# Nanobody design against quinol monooxygenase YgiN

The target is quinol monooxygenase YgiN from Flavobacteriaceae.

Target sequence: MEKVIIAQISVQASKTEAFLKLAKTMVAQSNAEAGCLQYRLLNEVDKETEFLFHEKYVNAEAIEIHNASEHFLDFVKNITPLLAKEPIIEVF

Starting nanobody (numbered sequentially along the chain, as is the target): QVQLQESGGGLVQAGGSLRLSCAASGRTFSLYVMGWFRQAPGKEREFVTAISSRGGYTNYADSVKGRFTISRDNAKNTAYLQMNSLKPEDTAVYYCAGLTLREEEPLRLRIYWGQGTQVTVSS

Here is the predicted structure of the unmutated complex.
Amino acid sequence: MEKVIIAQISVQASKTEAFLKLAKTMVAQSNAEAGCLQYRLLNEVDKETEFLFHEKYVNAEAIEIHNASEHFLDFVKNITPLLAKEPIIEVF
Amino acid sequence: QVQLQESGGGLVQAGGSLRLSCAASGRTFSLYVMGWFRQAPGKEREFVTAISSRGGYTNYADSVKGRFTISRDNAKNTAYLQMNSLKPEDTAVYYCAGLTLREEEPLRLRIYWGQGTQVTVSS
């Protein structure tokens, strides 16, 4: 059964350029995963520092693979000092 | 919430082996992705390996593939890194990392780090 993840990301005002550089790489590498059907980064209208990842996976196993990937763990490590608050995750 | 403690580091000659352990405190270890990073002097902390929460999926940095093996024992709340065929370039402080999406409602993404253990490989 396909799974959808929504991740809400709030970035510090002066850190959006650094975040976007890392996030673009994360999007590209995640879309290359065999089990990832869609990995998109969106920005909220008129809120420059508010972002949303919209992710779709073939099943729960694909999410386990994603969560153990080098690019995901590197991304989390590198963006943590750029965030205004902890990411909020919803799984459907 | 969770504390991670590495052990097993030390001095070893090139070609030798070491096994690192990462003991976790807390009741939700089975929900964590566990990983190892390392940091050599003057360099950034870099990814070494990770294992999924259930243990079925592993990833390795290219520089360690075939030499290092990550494993976990969820009953003992412990992750392991078996390091074989060690090279001088493996010299670094090794950090255990744990990542989970579960702690509160709504779900929060959180990463935890150990204090590090020194591995020194002499030629």

Every structure and effect described here is computed, and none comes from a measurement.

## CDR1, CDR3 and the target's helices

The first trial is V33Q, at a CDR1 valine that rests against the target's Asn67, Ala68 and Leu73. Honestly, the V33Q mutant looks like a big step backward in the predictions. It yields no reliable bound structure, so its contacts cannot be read. A longer, polar side chain may fit poorly where a compact, nonpolar one sits.

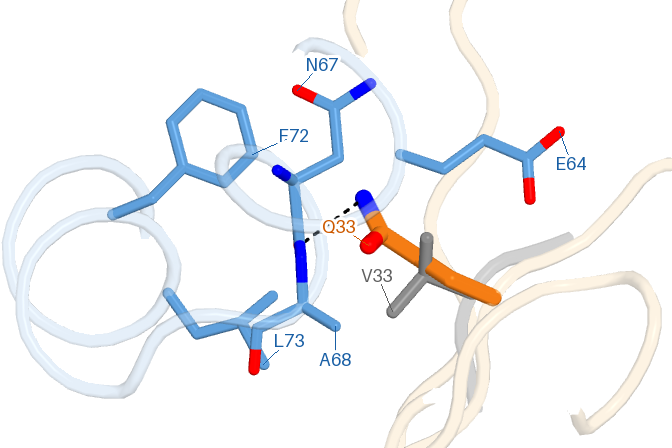
V33Q near the target's Glu64, Asn67, Ala68, Phe72 and Leu73, with the old side chain gray, the new one orange and target residues blue. Each close-up shows one of several predicted models, with close polar atoms joined by dashes; some don't hold up in repeat predictions, and the text doesn't count them.

L99G removes a CDR3 side chain that lies against the target's Phe72, Leu73 and Val76. Carrying L99G, the nanobody is predicted to be a weaker binder than the running best, still the starting design. Glycine makes no lasting contact, the binder shifts, and its Val33 and Phe37 lose some packing. The leucine probably anchors the binder on this hydrophobic patch.

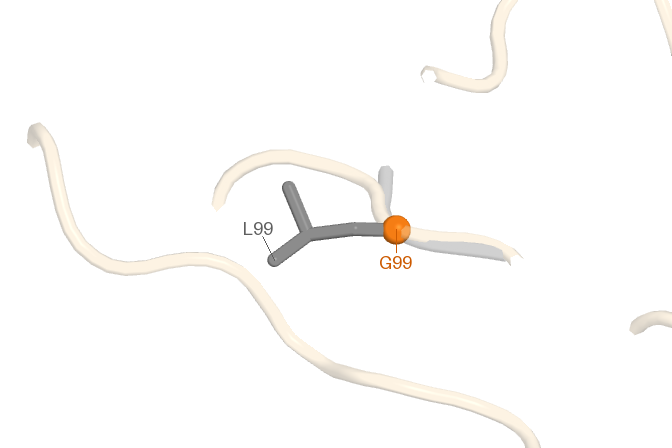
L99G, with the old binder laid onto the new pose and no target residue near enough to draw.

## CDR2, CDR3 and the surface around the target's Glu64

G56R replaces a CDR2 glycine that has no consistent contact with the target. In terms of predicted binding, G56R is an improvement over the running best, and it is kept. Arg56 forms a salt bridge with the target's Glu64, while the binder's Leu109 trades Val76 for Phe72. Bringing a positive charge to an acidic stretch of helix is the likely benefit.

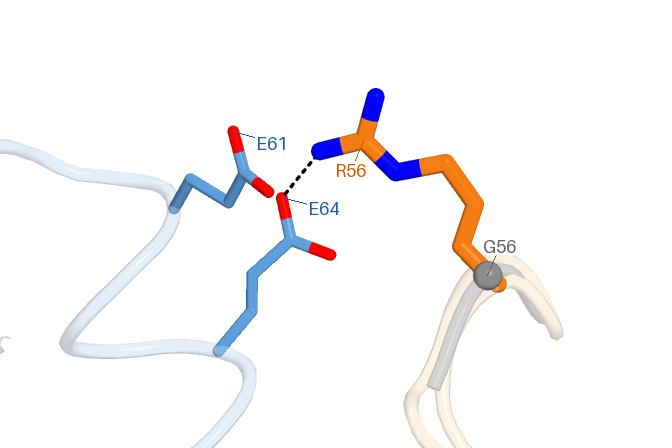
G56R beside the target's Glu61 and Glu64.

R54S changes the binder's other arginine that pairs with Glu64. All told, the R54S variant is expected to bind the target more strongly, and it becomes the running best. Ser54 hydrogen-bonds to Glu64 through both its side chain and its backbone. With Arg56 nearby, a second arginine may be redundant, and short hydrogen bonds from the loop may hold the glutamate better.

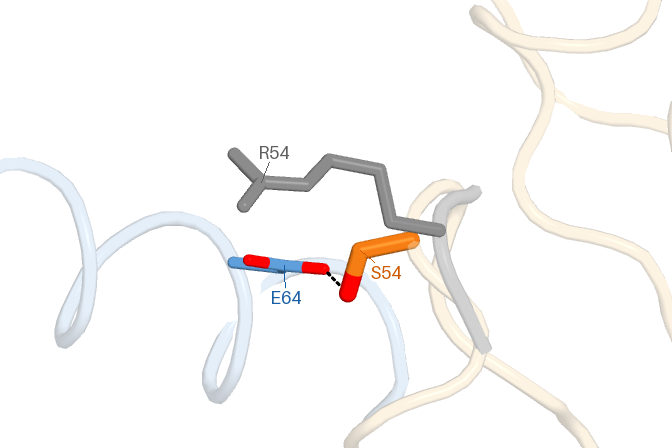
R54S beside the target's Glu64.

The next trial is Y57L+L107G. The binder's Tyr57 hydrogen-bonds to the target's Glu61 and covers Glu61, Glu64 and Ile65, while Leu107 in CDR3 pairs backbone to backbone with the target's Ile89. Honestly, the modelled double mutant looks like a large step backward. Leu57 reaches Glu64 and Ile65 but not Glu61, and Gly107 retains the backbone bond. The binder also loses Ser54's backbone bond to Glu64 and some packing by Ala50 and Pro106. Losing the ring and loosening CDR3 could both hurt, and this trial cannot separate them.

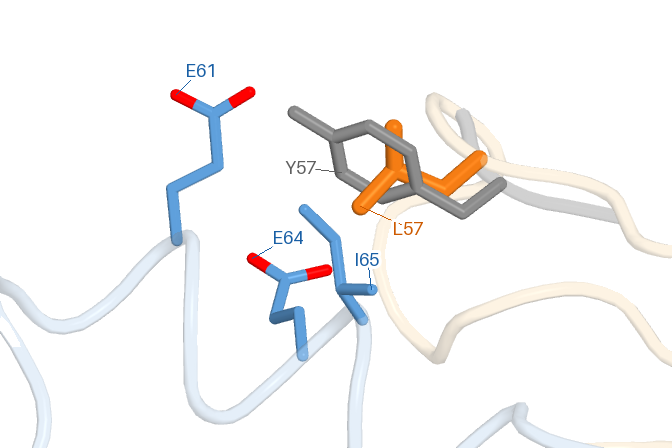
Y57L beside the target's Glu61, Glu64 and Ile65.

S53P alters a CDR2 serine that only grazes Glu64. Carrying S53P, the nanobody is predicted to bind about as well as the running best, which stays unchanged. Pro53 settles against Glu64, while the binder's Arg108 leaves the target's Ile88. The loop seems to tolerate the rigid ring without profiting from it.

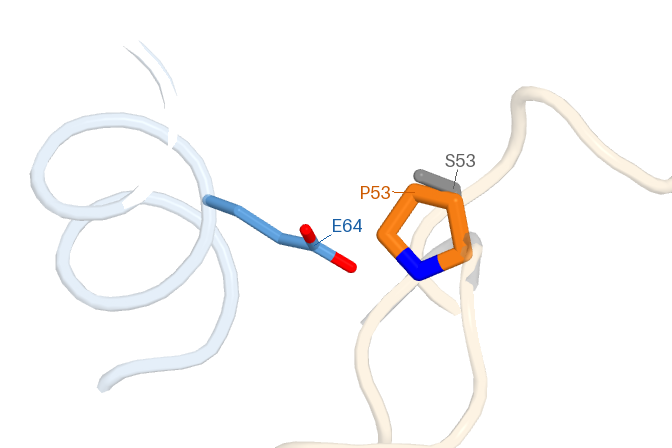
S53P beside the target's Glu64.

Y57K puts a positive charge in place of the tyrosine that spans Glu61, Glu64 and Ile65. In terms of computed binding, Y57K is a long step backward from the running best. Lys57 touches the same residues and makes a salt bridge with Glu61, but the backbone bond from Ser54 to Glu64 disappears, as does the bond from the binder's Asn59 to the backbone of Ala68. The flat ring probably braces CDR2 in a way a flexible chain cannot, even with a matching charge.

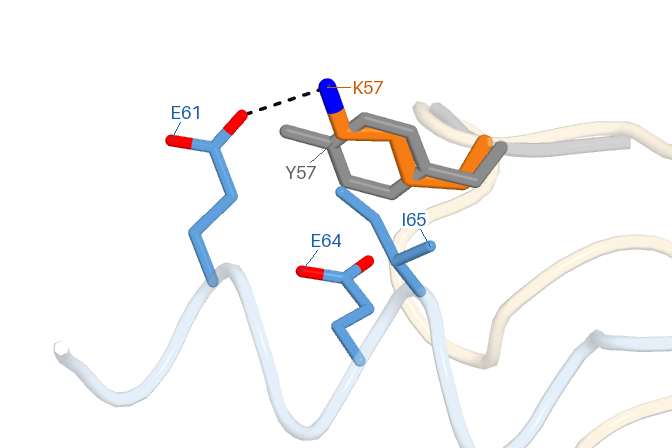
Y57K beside the target's Glu61, Glu64 and Ile65.

## The target's strand and the CDR2 contacts

L101I swaps a CDR3 leucine that touches the target's Ile89 for its isomer. All told, the L101I variant is predicted to bind no differently, and it is not kept. Ile101 touches Ile89 too, so the position of the branch appears to matter little.

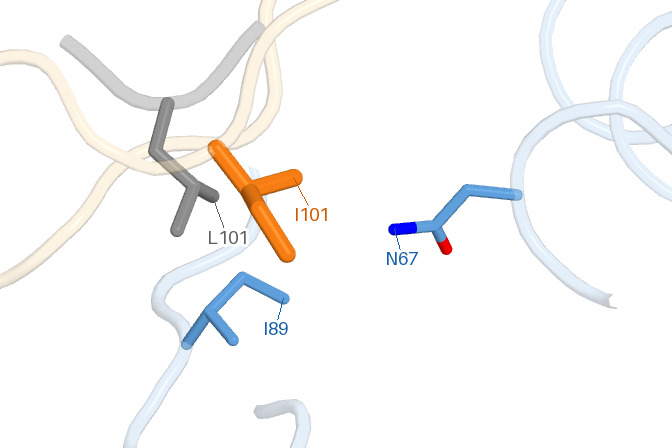
L101I near the target's Asn67 and Ile89.

S52N enlarges a CDR2 serine that sits against Glu64 and hydrogen-bonds to it. Honestly, the S52N mutant looks far weaker in the model. Asn52 still bonds to Glu64, but the binder's Ser54 loses both of its bonds to that residue. The larger amide probably disturbs a close arrangement that the small serines can share.

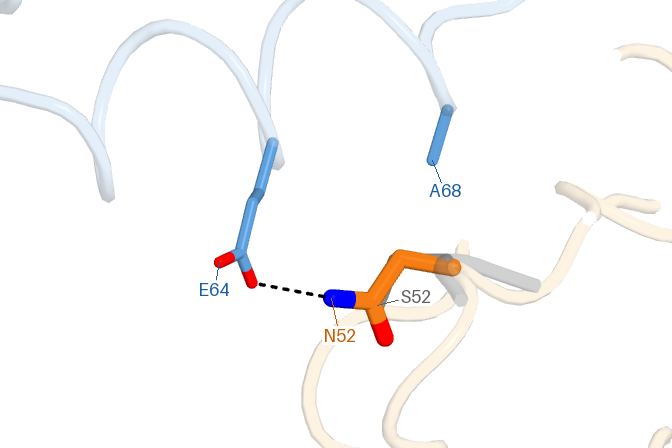
S52N near the target's Glu64 and Ala68.

A50V adds bulk to a CDR2 alanine that touches the target's Leu73. Carrying A50V, the design is expected to be no different a binder from the running best, and the alanine stays. Val50 reaches both Ala68 and Leu73, but the binder's Val33 loses those same contacts. The packing seems merely to pass from one valine to the other.

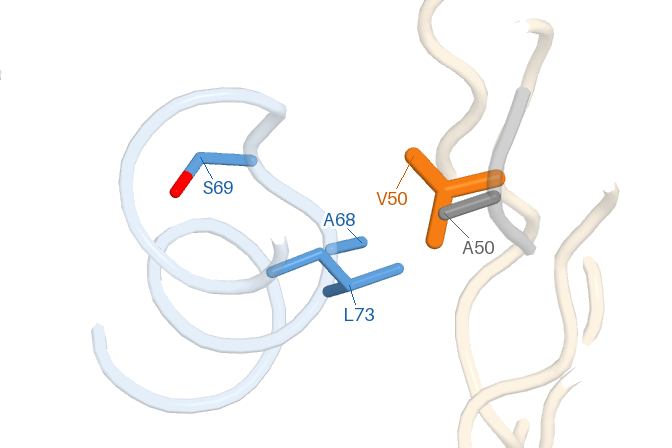
A50V near the target's Ala68, Ser69 and Leu73.

L107F changes the CDR3 leucine whose backbone pairs with Ile89. In terms of predicted binding, L107F is neither a gain nor a loss, and it is set aside. Phe107 keeps the backbone bond and lays its side chain on Ile89, while Arg108 loses touch with Ile88. Backbone pairing does not need a particular side chain, which may explain the tolerance.

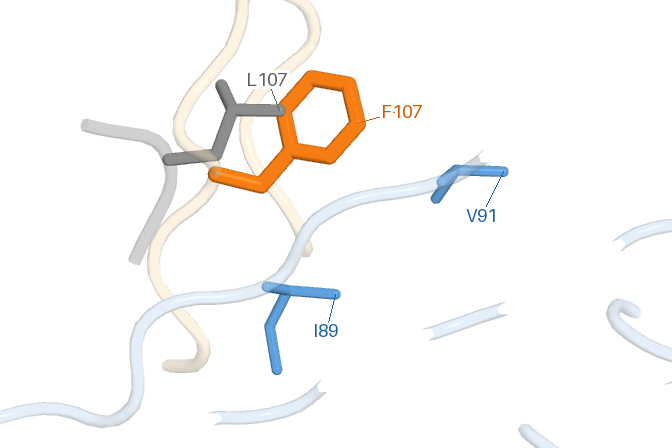
L107F beside the target's Ile89 and Val91.

## The hydrophobic face and its edges

L99R introduces a charge at the CDR3 leucine, which in the running best rests on the target's Phe72. All told, the L99R variant is computed to bind far more weakly. Arg99 turns to Ala68 and the backbone of Asn67, the binder shifts, and Val33 loses its grip on Asn67, Ala68 and Leu73. New polar contacts, including a salt bridge from the binder's Glu44 to Lys77, do not compensate. As with glycine, the likely cause is the loss of a hydrophobic anchor.

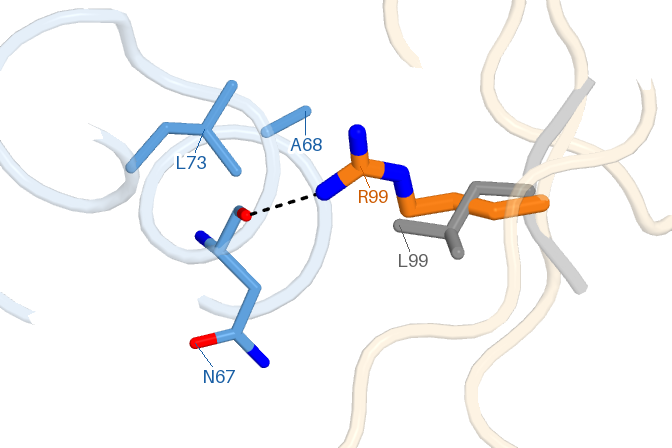
L99R near the target's Asn67, Ala68 and Leu73, with the old binder laid onto the new pose.

S53A removes the hydroxyl from the serine that just brushes Glu64. Honestly, the S53A mutant looks like a wash in the predictions, and it is not kept. Alanine makes the same marginal contact. Together with S53P, this suggests that the side chain here contributes little.

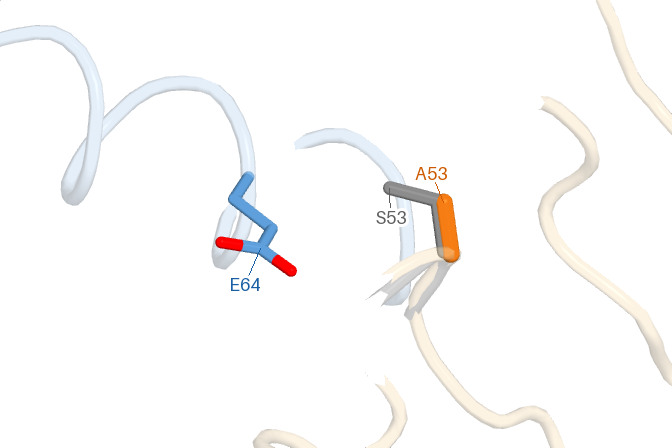
S53A beside the target's Glu64.

L101F+I111L changes two CDR3 residues, with Leu101 touching the target's Ile89 and Ile111 touching its Val76. Carrying both mutations, the nanobody is predicted to be a stronger binder, and it becomes the running best. Phe101 stays on Ile89, Leu111 reaches Lys77 as well as Val76, and the binder's Leu109 regains Val76, though Val33 and Pro106 give up some packing. CDR3 may now cover this nonpolar surface more snugly, but neither mutation can be credited alone.

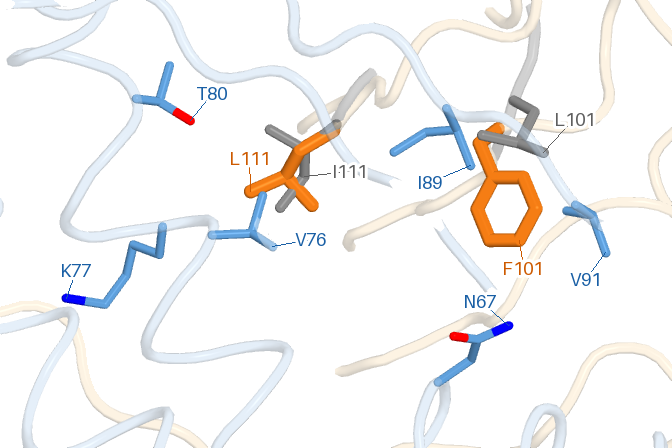
L101F and I111L near the target's Asn67, Val76, Lys77, Thr80, Ile89 and Val91.

## CDR1 and CDR2 around the target's Ile65 and Ala68

In V33E+N59F, the binder's Val33 starts out against Asn67 and Ala68, and its Asn59 hydrogen-bonds to the backbone of Ala68. In terms of modelled binding, the pair is a step backward from the running best. Glu33 keeps the valine's partners, while Phe59 exchanges the hydrogen bond for packing on Ile65, Ala68 and Ser69. The binder's Ala50 leaves Leu73 and its Leu99 leaves Val76. A partly buried charge would fit the V33Q result, but the lost hydrogen bond could also be responsible.

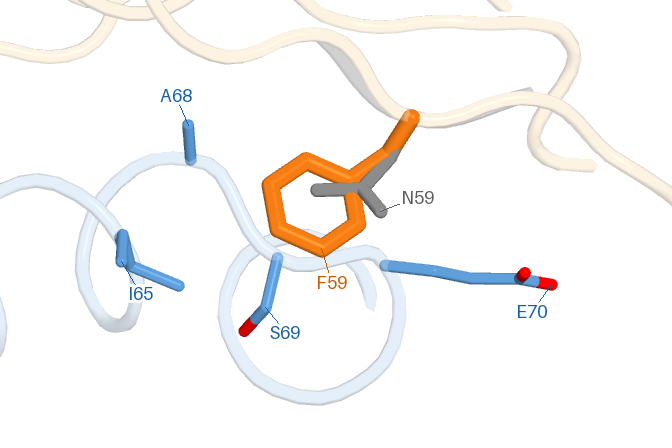
N59F beside the target's Ile65, Ala68, Ser69 and Glu70.

Y57L now comes alone, replacing a tyrosine that at this stage lies on Glu64 and Ile65. All told, the Y57L variant is predicted to bind more weakly, and the tyrosine stays. Leu57 touches both residues, yet Ser54's backbone bond to Glu64 is lost, as in every variant at position 57. This again suggests that the ring supports the loop. The drop is smaller than with Y57L+L107G, hinting that Gly107 has a cost of its own, although the two trials start from different designs.

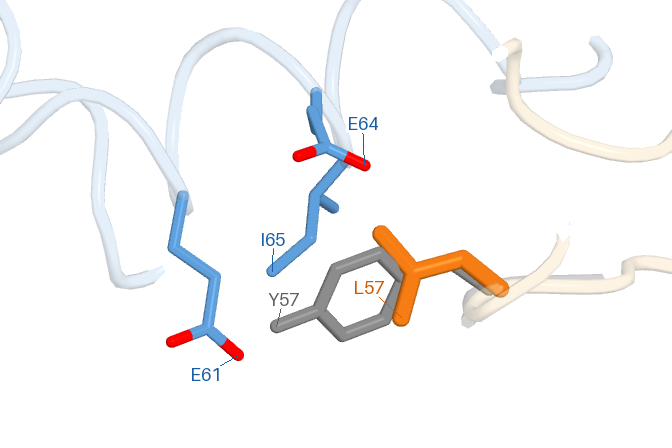
Y57L beside the target's Glu61, Glu64 and Ile65.

## What the target wants from a binder

The best design carries R54S+G56R+L101F+I111L. It is predicted to bind far better than the starting nanobody, with a confidently modelled interface.

Final sequence: QVQLQESGGGLVQAGGSLRLSCAASGRTFSLYVMGWFRQAPGKEREFVTAISSSGRYTNYADSVKGRFTISRDNAKNTAYLQMNSLKPEDTAVYYCAGLTFREEEPLRLRLYWGQGTQVTVSS

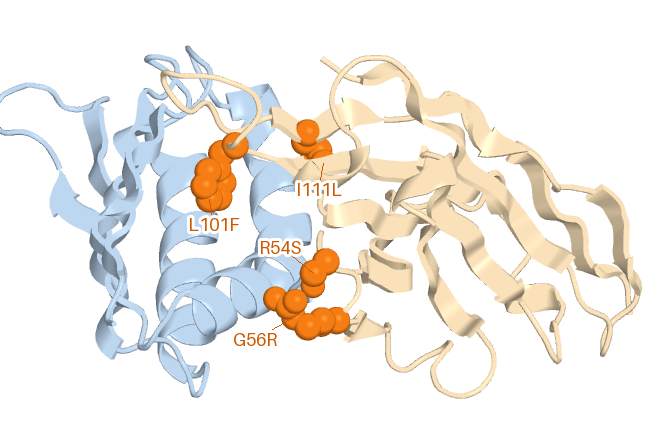
The final complex, with the target pale blue, the binder pale orange and the side chains that differ from the start as orange spheres.

At the target's Glu64, the predictions favor small hydrogen-bonding serines at binder positions 52 and 54, with tyrosine at 57 lying across Glu64 and Ile65. Arginine is favored over glycine at 56, although its salt bridge is not among the final design's contacts. Beside the target's Ala68, they favor keeping the compact Val33 and the backbone-binding Asn59.

On the target's Phe72, Leu73 and Val76, they favor hydrophobic side chains, with Leu99 as the apparent anchor and Leu109 and Leu111 alongside. The framework residues Phe37, Phe47 and Trp113, which no trial changes, cover Leu73 and Lys77 between them. Binder residues 107 and 109 pair with the backbone of the target's Ile89 and Pro87, Phe101 packs on Ile89, and Arg110 makes a salt bridge with Glu86.

Positions 50 and 53 tolerate the modest changes tried, as 107 tolerates phenylalanine. The predictions argue against long polar residues at 33, glycine or arginine at 99, asparagine at 52, and leucine or lysine at 57. They give no reward to a new salt bridge that comes at the expense of the surrounding hydrogen bonds or hydrophobic packing.